# Nanobody substitutions against a BON domain-containing protein

The target is a BON domain-containing protein from an Acidobacteriota bacterium.

Target sequence: MEAEILSDGRVVLQGEVVRPTTSDDAENRVRRIESVSGVVNEIKVLSLSPRDSELRIALYRAIYDWNSPLFRYAMRAMPPIHIIVENGRVTLKGAVATQLESQLASNAANHVSGIFEVRNELRVDN

Starting nanobody, numbered sequentially rather than by an antibody scheme: QVQLQESGGGLVQAGGSLRLSCTYSGQNMEEHVFGWFRQAPGKERETVATINLLGDLTQYADAVKGRFTISRDNAKDTVYLEMNSLKPEDTAVYYCASVLPWYGLEDQWNWGQGTQVTVSS

A model of the two together, with the target as the first chain:
Amino acid sequence: MEAEILSDGRVVLQGEVVRPTTSDDAENRVRRIESVSGVVNEIKVLSLSPRDSELRIALYRAIYDWNSPLFRYAMRAMPPIHIIVENGRVTLKGAVATQLESQLASNAANHVSGIFEVRNELRVDN
Amino acid sequence: QVQLQESGGGLVQAGGSLRLSCTYSGQNMEEHVFGWFRQAPGKERETVATINLLGDLTQYADAVKGRFTISRDNAKDTVYLEMNSLKPEDTAVYYCASVLPWYGLEDQWNWGQGTQVTVSS
């Protein structure tokens, strides 16, 4: 979850959560800070619909393919490339070590059937 | 809402075997990473084993490698921990937990209530 402070003292909250209460709690905590003039809550609650679920699993399989350099990331219980799917539109978030890894993730996602758009929001750390 | 219920714990002699089961209630089990964790009295909770959403990658704590096996059966909504060659040091409350791998935050893990495993010498 990320926060950005605007020049007028409002705080913009961004990120993805699985529970609406997590989003509400985050907003309430920030709103209680004395210097905060308001909160713009842009936190998204992930869809668990069967169609989006099928797409996320297909994307996981494509991105973390056994033959991909990205496979080494799948060896973690919590892989660093986060796969956000909304109505066939994919956003990749998180961090990878190199720009090549970022491009490989986008390329893999673009080849998955049923995807209308891929937005690459991966950070490159190092 | 996700709920997890462990079963299969109990008292066993050193060298013995137990199989723990974790029943998942909720939607989209197939998207979740599962893990078994344990906590002995006065100690911090530690990871025992994890299994990815595809079921093809597993990881184990060094202390249990070669003795414990995690597996999942999405058709039965169940995750298993087969524990062989049990030692007194394996005595703990064992917890099943799940998380969607789309987030890296531990506060998004769903936890079971735990099942006691006691290994007597």

All structures and outcomes here are computed predictions about the binding interface, and none is measured.

## L100I+N110Y

The CDR3 mutant L100I+N110Y is predicted to bind more weakly than its parent, the best design so far, which here is the starting nanobody. Binder L100 rests against target V18, whereas I100 only grazes target M78. Y110 lies against target R19 but lacks the hydrogen bond that N110 makes to it. New contacts from binder W102 and Y103 apparently do not compensate, and neither substitution can be blamed alone.

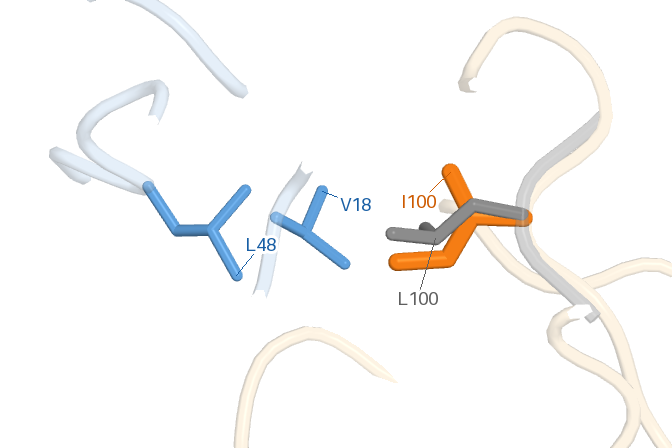
L100I near target V18 and L48, with the old side chain gray, the new one orange and target residues blue. Dashes in these pictures mark polar contacts in a single prediction; some don't hold up in repeat predictions, and the text doesn't count them.

## Y103R

Predicted affinity falls sharply with Y103R. In the parent, this CDR3 tyrosine sits against target E16, V18 and L46, while the mutant cannot be placed reliably on the target. Despite the nearby glutamate, a flexible, charged arginine is probably a poor partner for the valine and leucine.

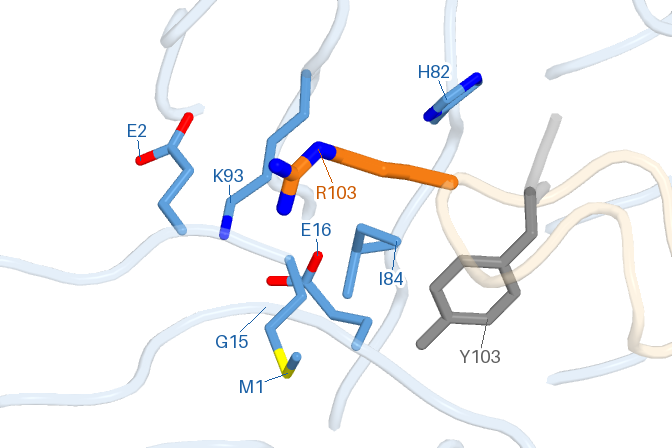
Y103R laid onto the parent's pose, with target residues including E2, E16, H82, I84 and K93.

## E31Y

E31Y, in CDR1, is predicted to be strongly deleterious. Binder E31 forms a salt bridge with target R56, hydrogen-bonds to target S53 and leans on target I57. Tyrosine is bulkier and lacks the negative charge, which may explain why the mutant finds no dependable binding mode.

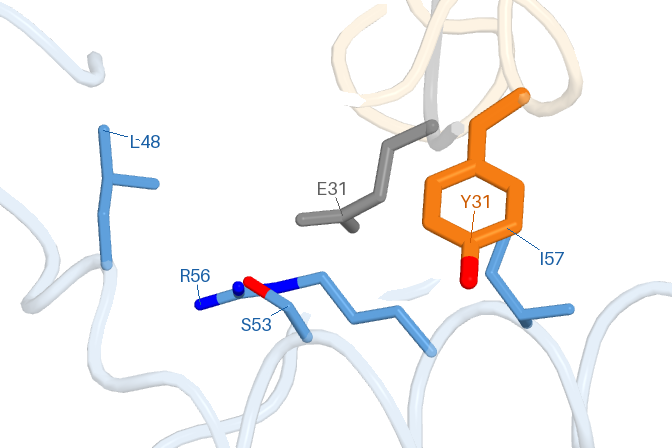
E31Y beside target L48, S53, R56 and I57.

## N52M

With N52M in CDR2, the modelled interface deteriorates severely. Binder N52 hydrogen-bonds to target Y60, and the methionine mutant has no well-defined bound position. A longer, nonpolar side chain may not fit where the short amide sits, although no reliable structure confirms this.

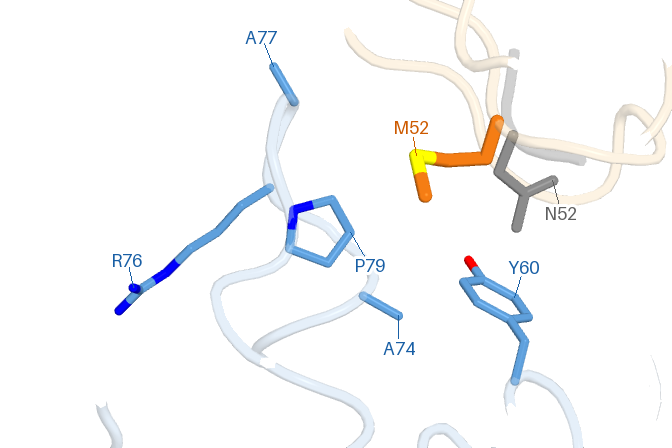
N52M with target Y60, A74, R76, A77 and P79.

## L57G

L57G is predicted to impair binding. The CDR2 leucine covers target F71 and A74, while glycine only skims target A74 and M75. Binder D56 gains contact with target F71, but an aspartate is probably a poor stand-in for leucine on this nonpolar patch.

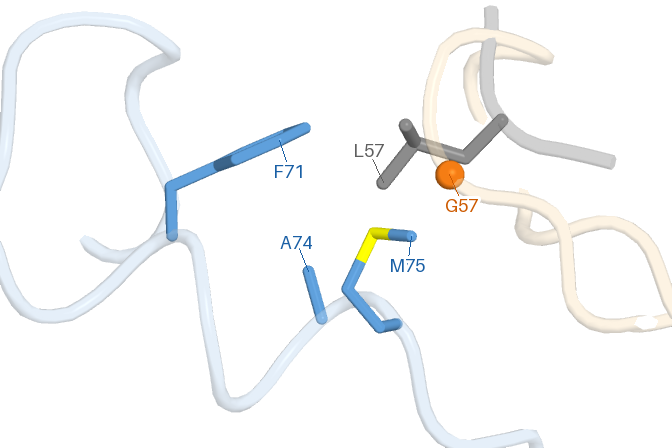
L57G facing target F71, A74 and M75.

## G104S+D107Y

Predicted binding is weaker for the CDR3 mutant G104S+D107Y. Position 104 makes little contact either way. Unlike D107, which has no stable partner, Y107 lies against target M78 and H82 and hydrogen-bonds to the histidine. Binder Y103 and E106 also gain hydrogen bonds, but binder L100, Y103 and N110 lose interactions with target V18, E16 and R19, respectively. The rearrangement seems to cost more than it adds.

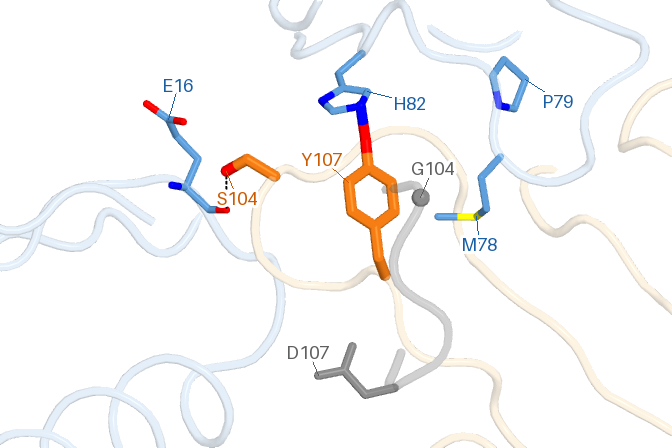
G104S+D107Y with the parent laid onto the new pose, showing target E16, M78, P79 and H82.

## V33N+Q108E

V33N+Q108E is predicted to be beneficial, and this mutant becomes the parent. In CDR1, V33 simply rests on target A77, whereas the amide of N33 hydrogen-bonds to that residue's backbone. In CDR3, Q108 brushes target V17 and R19, and E108 has no consistent contact in this model.

Binder V99 and P101 gain contacts with target A77 and P79, respectively, and binder E106 hydrogen-bonds to target T22. Binder N52 and N110 lose their hydrogen bonds, and L100 leaves target V18. The new backbone bond is a plausible contributor, but the two substitutions are not separated.

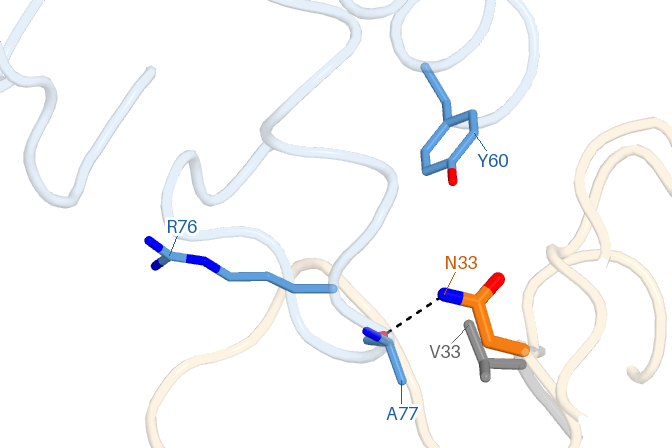
V33N near target Y60, R76 and A77.

## E106R

Predicted affinity falls with E106R. In the parent, this CDR3 glutamate nestles against target V17, V18, R19 and T22, hydrogen-bonding to the threonine and to the backbone of target V18 and R19. Arginine has only a glancing contact with target M78. The site likely prefers a carboxylate, which can accept hydrogen bonds and complement the positive charge of target R19.

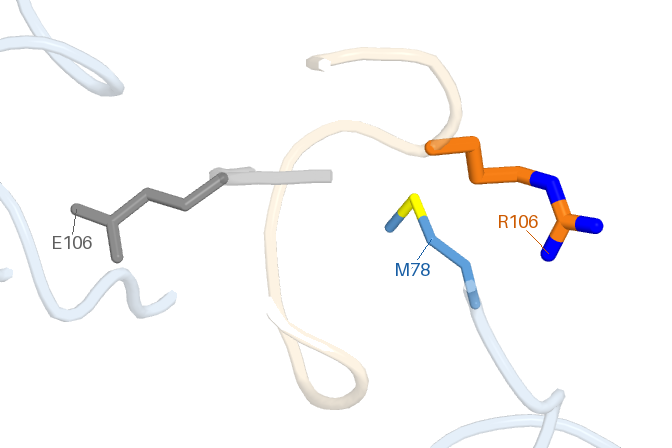
E106R with the parent laid onto the new pose, showing target M78.

## N33Y+L57K

N33Y+L57K is predicted to impair binding greatly. Y33 gives up the bond to the target A77 backbone, but touches target Y60, A77 and P79 and hydrogen-bonds to target Y60 and the A74 backbone. K57 stays on target F71 and M75 but loses target A74. Other contacts shift both ways, so contacts alone do not explain so large a drop. Crowding at 33 or a charge on the nonpolar patch at 57 could contribute.

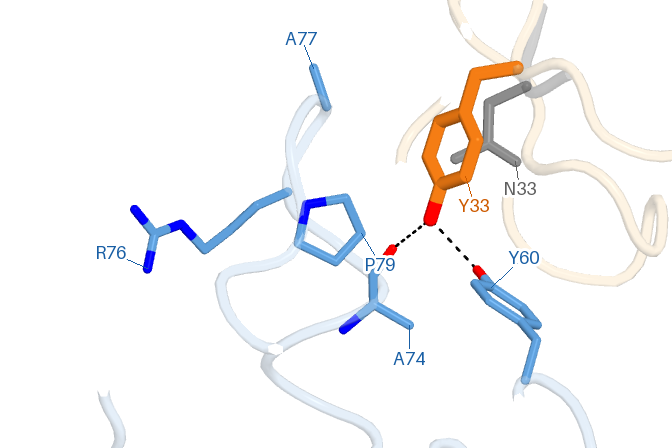
N33Y among target Y60, A74, R76, A77 and P79.

## Q27R

Q27R is predicted to be neutral and is not carried forward. This CDR1 glutamine scarcely reaches target L48, and arginine makes no lasting contact. The position appears too peripheral for the added charge to matter.

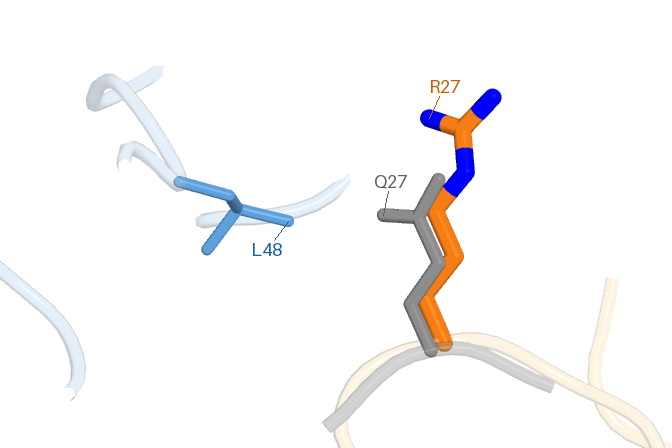
Q27R near target L48.

## N33I+L57T

Predicted binding is much weaker with N33I+L57T. I33 touches target P79, but its side chain cannot hydrogen-bond to the target A77 backbone. The shorter, more polar T57 keeps target M75 and loses target F71 and A74. Binder V99 and P101 also part from target A77 and P79. Either substitution, or both, could be responsible.

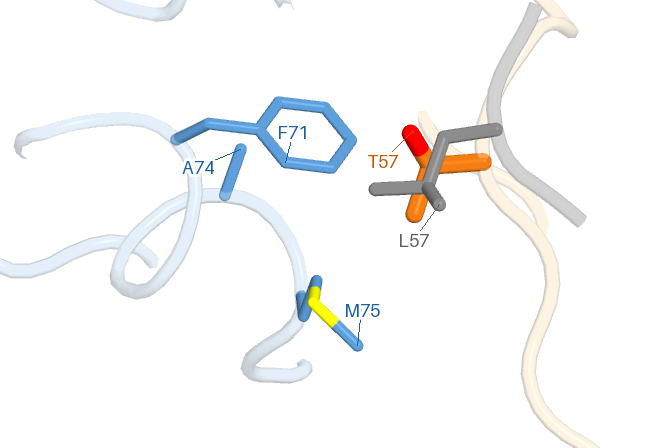
L57T facing target F71, A74 and M75.

## D56N+Y103L

The modelled interface improves with D56N+Y103L, and both substitutions are carried forward. CDR2 position 56 has no persistent contact before or after. In this parent Y103 only grazes target E16, whereas L103 settles against target E16, V17 and V18. Neighbouring binder W102 gains target L48 and loses target Y60. A compact hydrophobic side chain may suit the valines better than tyrosine does, though an indirect effect of D56N cannot be excluded.

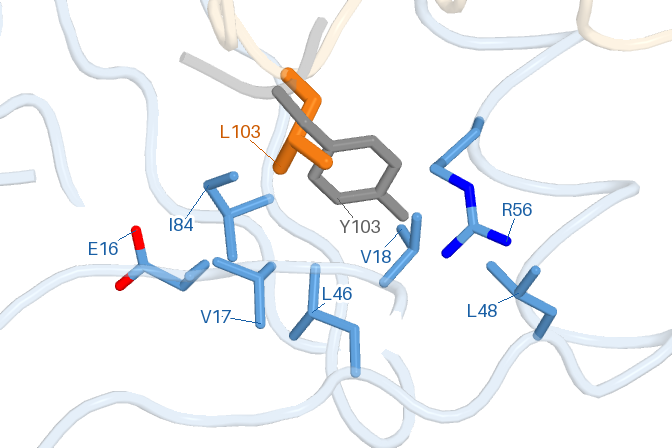
Y103L with target residues including E16, V17, V18, L46 and L48.

## D107E

Predicted affinity rises with D107E, which joins the parent. D107 hardly meets target R19, while E107 hydrogen-bonds to it through the binder backbone. Binder E108 gains contact with target V17 and V18, and binder N52 recovers its bond to target Y60, although binder V99 leaves target A77. Since the charge is unchanged and the new bond at 107 uses the main chain, the longer side chain probably helps indirectly by changing how CDR3 sits.

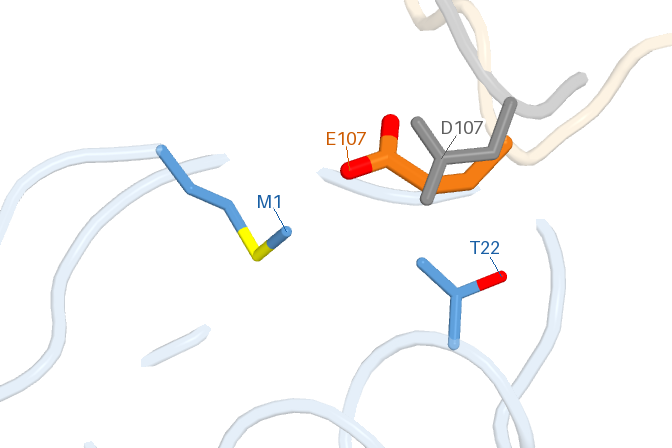
D107E with target M1 and T22.

## L57P

L57P is predicted to be deleterious. Leucine spans target F71, A74 and M75, while proline only brushes the methionine. Binder T58 picks up target M75, but binder Q59 loses both its contact and its backbone hydrogen bond with that residue. Binder N52 switches from target Y60 to the target A74 backbone. Proline likely removes hydrophobic coverage and also disturbs the local shape of CDR2.

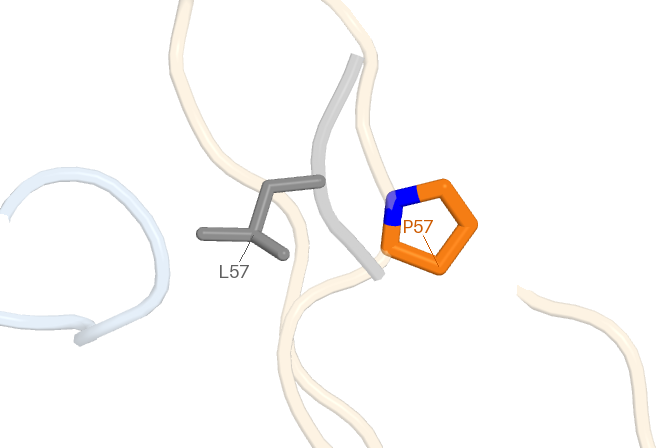
L57P with the parent laid onto the new pose and no target residue close enough to draw.

## L54V+E108Y

Predicted affinity falls steeply for L54V+E108Y. In CDR2, V54 keeps the leucine's contacts with target Y60 and R61. In this parent, E108 occupies the site earlier held by binder E106, lying against target V17, V18, R19 and T22 and hydrogen-bonding to the threonine and the loop's backbone. Y108 retains only a faint contact with target R19. Loss of this network is the likelier cause, although neither substitution is tested alone.

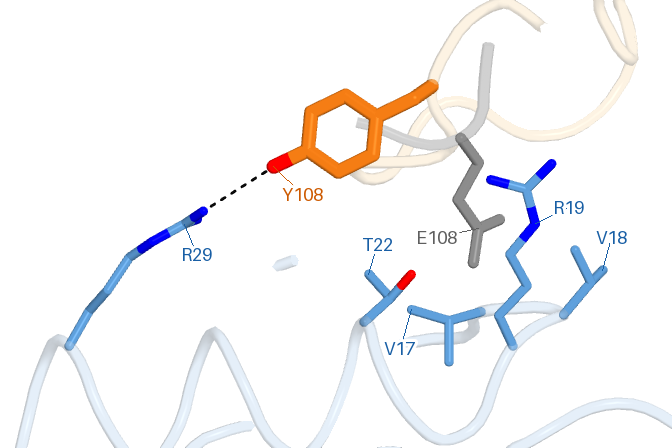
E108Y beside target V17, V18, R19, T22 and R29.

## N33T+L103Q

The modelled interface deteriorates greatly with N33T+L103Q. T33 touches target A77 without bonding to its backbone, so polarity alone does not seem to reproduce what asparagine does. Q103 trades the leucine's fit against target E16 and V17 for fleeting contacts elsewhere, and binder N52 and E107 lose their hydrogen bonds. Both substitutions remove interactions, and their shares of the effect are unknown.

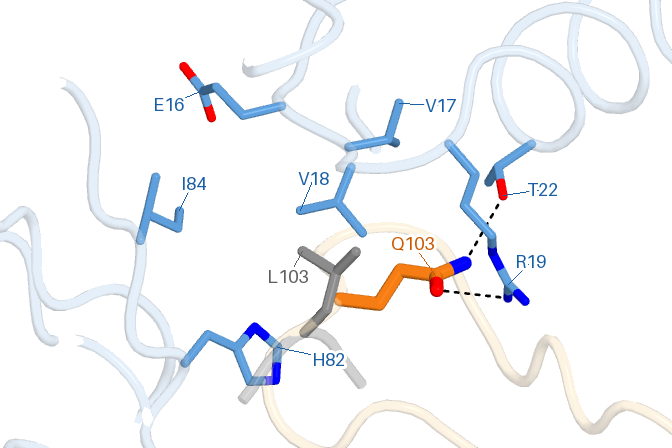
L103Q with target residues including E16, V17, R19, T22 and H82.

## L57F+L105S

L57F+L105S leaves predicted binding about unchanged, so the parent is retained. F57 still covers target F71 and M75, though not target A74. In CDR3, S105 makes only passing contacts where L105 rests on target V17. Binder N52 and Q59 lose their hydrogen bonds, suggesting that neither bond is essential. Phenylalanine seems an acceptable hydrophobic replacement, unless opposing effects of the two substitutions cancel.

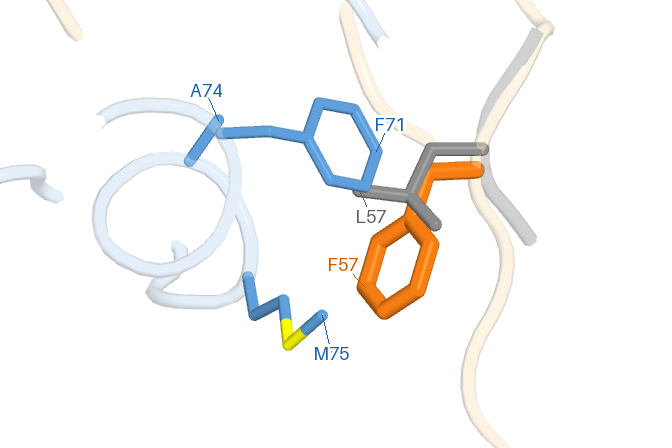
L57F facing target F71, A74 and M75.

## V33N+D56N+Y103L+D107E+Q108E

The best design overall carries these five substitutions. Its predicted binding is much stronger than that of the starting nanobody, and its interface is modelled with confidence.

Final sequence: QVQLQESGGGLVQAGGSLRLSCTYSGQNMEEHNFGWFRQAPGKERETVATINLLGNLTQYADAVKGRFTISRDNAKDTVYLEMNSLKPEDTAVYYCASVLPWLGLEEEWNWGQGTQVTVSS

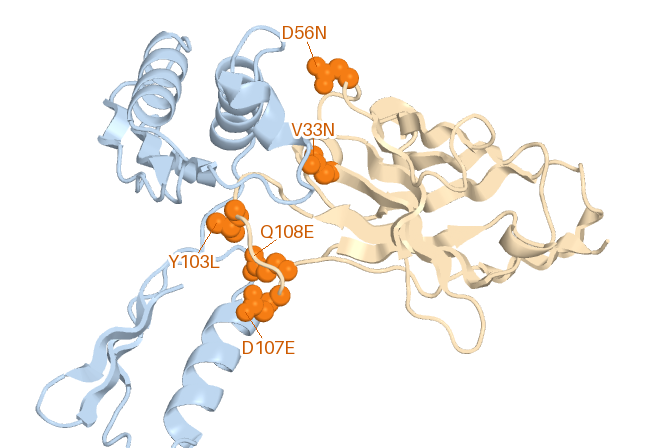
The final complex, with the target pale blue, the binder pale orange and the side chains that differ from the start as orange spheres.

## What the predictions favor against this target

The predictions favor acidic binder residues at two sites. One is E31, paired with target R56 and S53. The other is a CDR3 glutamate that hydrogen-bonds to target T22 and the backbone of target V18 and R19, a role filled by E106 in an earlier parent and by E108 in the final design. Glutamate is also preferred to aspartate at binder 107, probably for loop placement.

Hydrophobic side chains are favored at binder 57, where leucine or possibly phenylalanine covers target F71 and M75, and at binder 103, where leucine meets target E16 and V17. Binder W102 lies against target L46, L48, R56 and I83 and shares a backbone hydrogen bond with the isoleucine, though no mutant tests it. Short amides suit binder 33 and 52, facing the target A77 backbone and target Y60, respectively.

Single substitutions argue against tyrosine at binder 31, methionine at 52, glycine or proline at 57, and arginine at 103 or 106. Paired substitutions also suggest, less directly, keeping binder N33 and E108 and avoiding polar or charged replacements for binder L57 and L103. Added aromatic contacts are no guarantee of better predicted binding when existing interactions are lost along the way.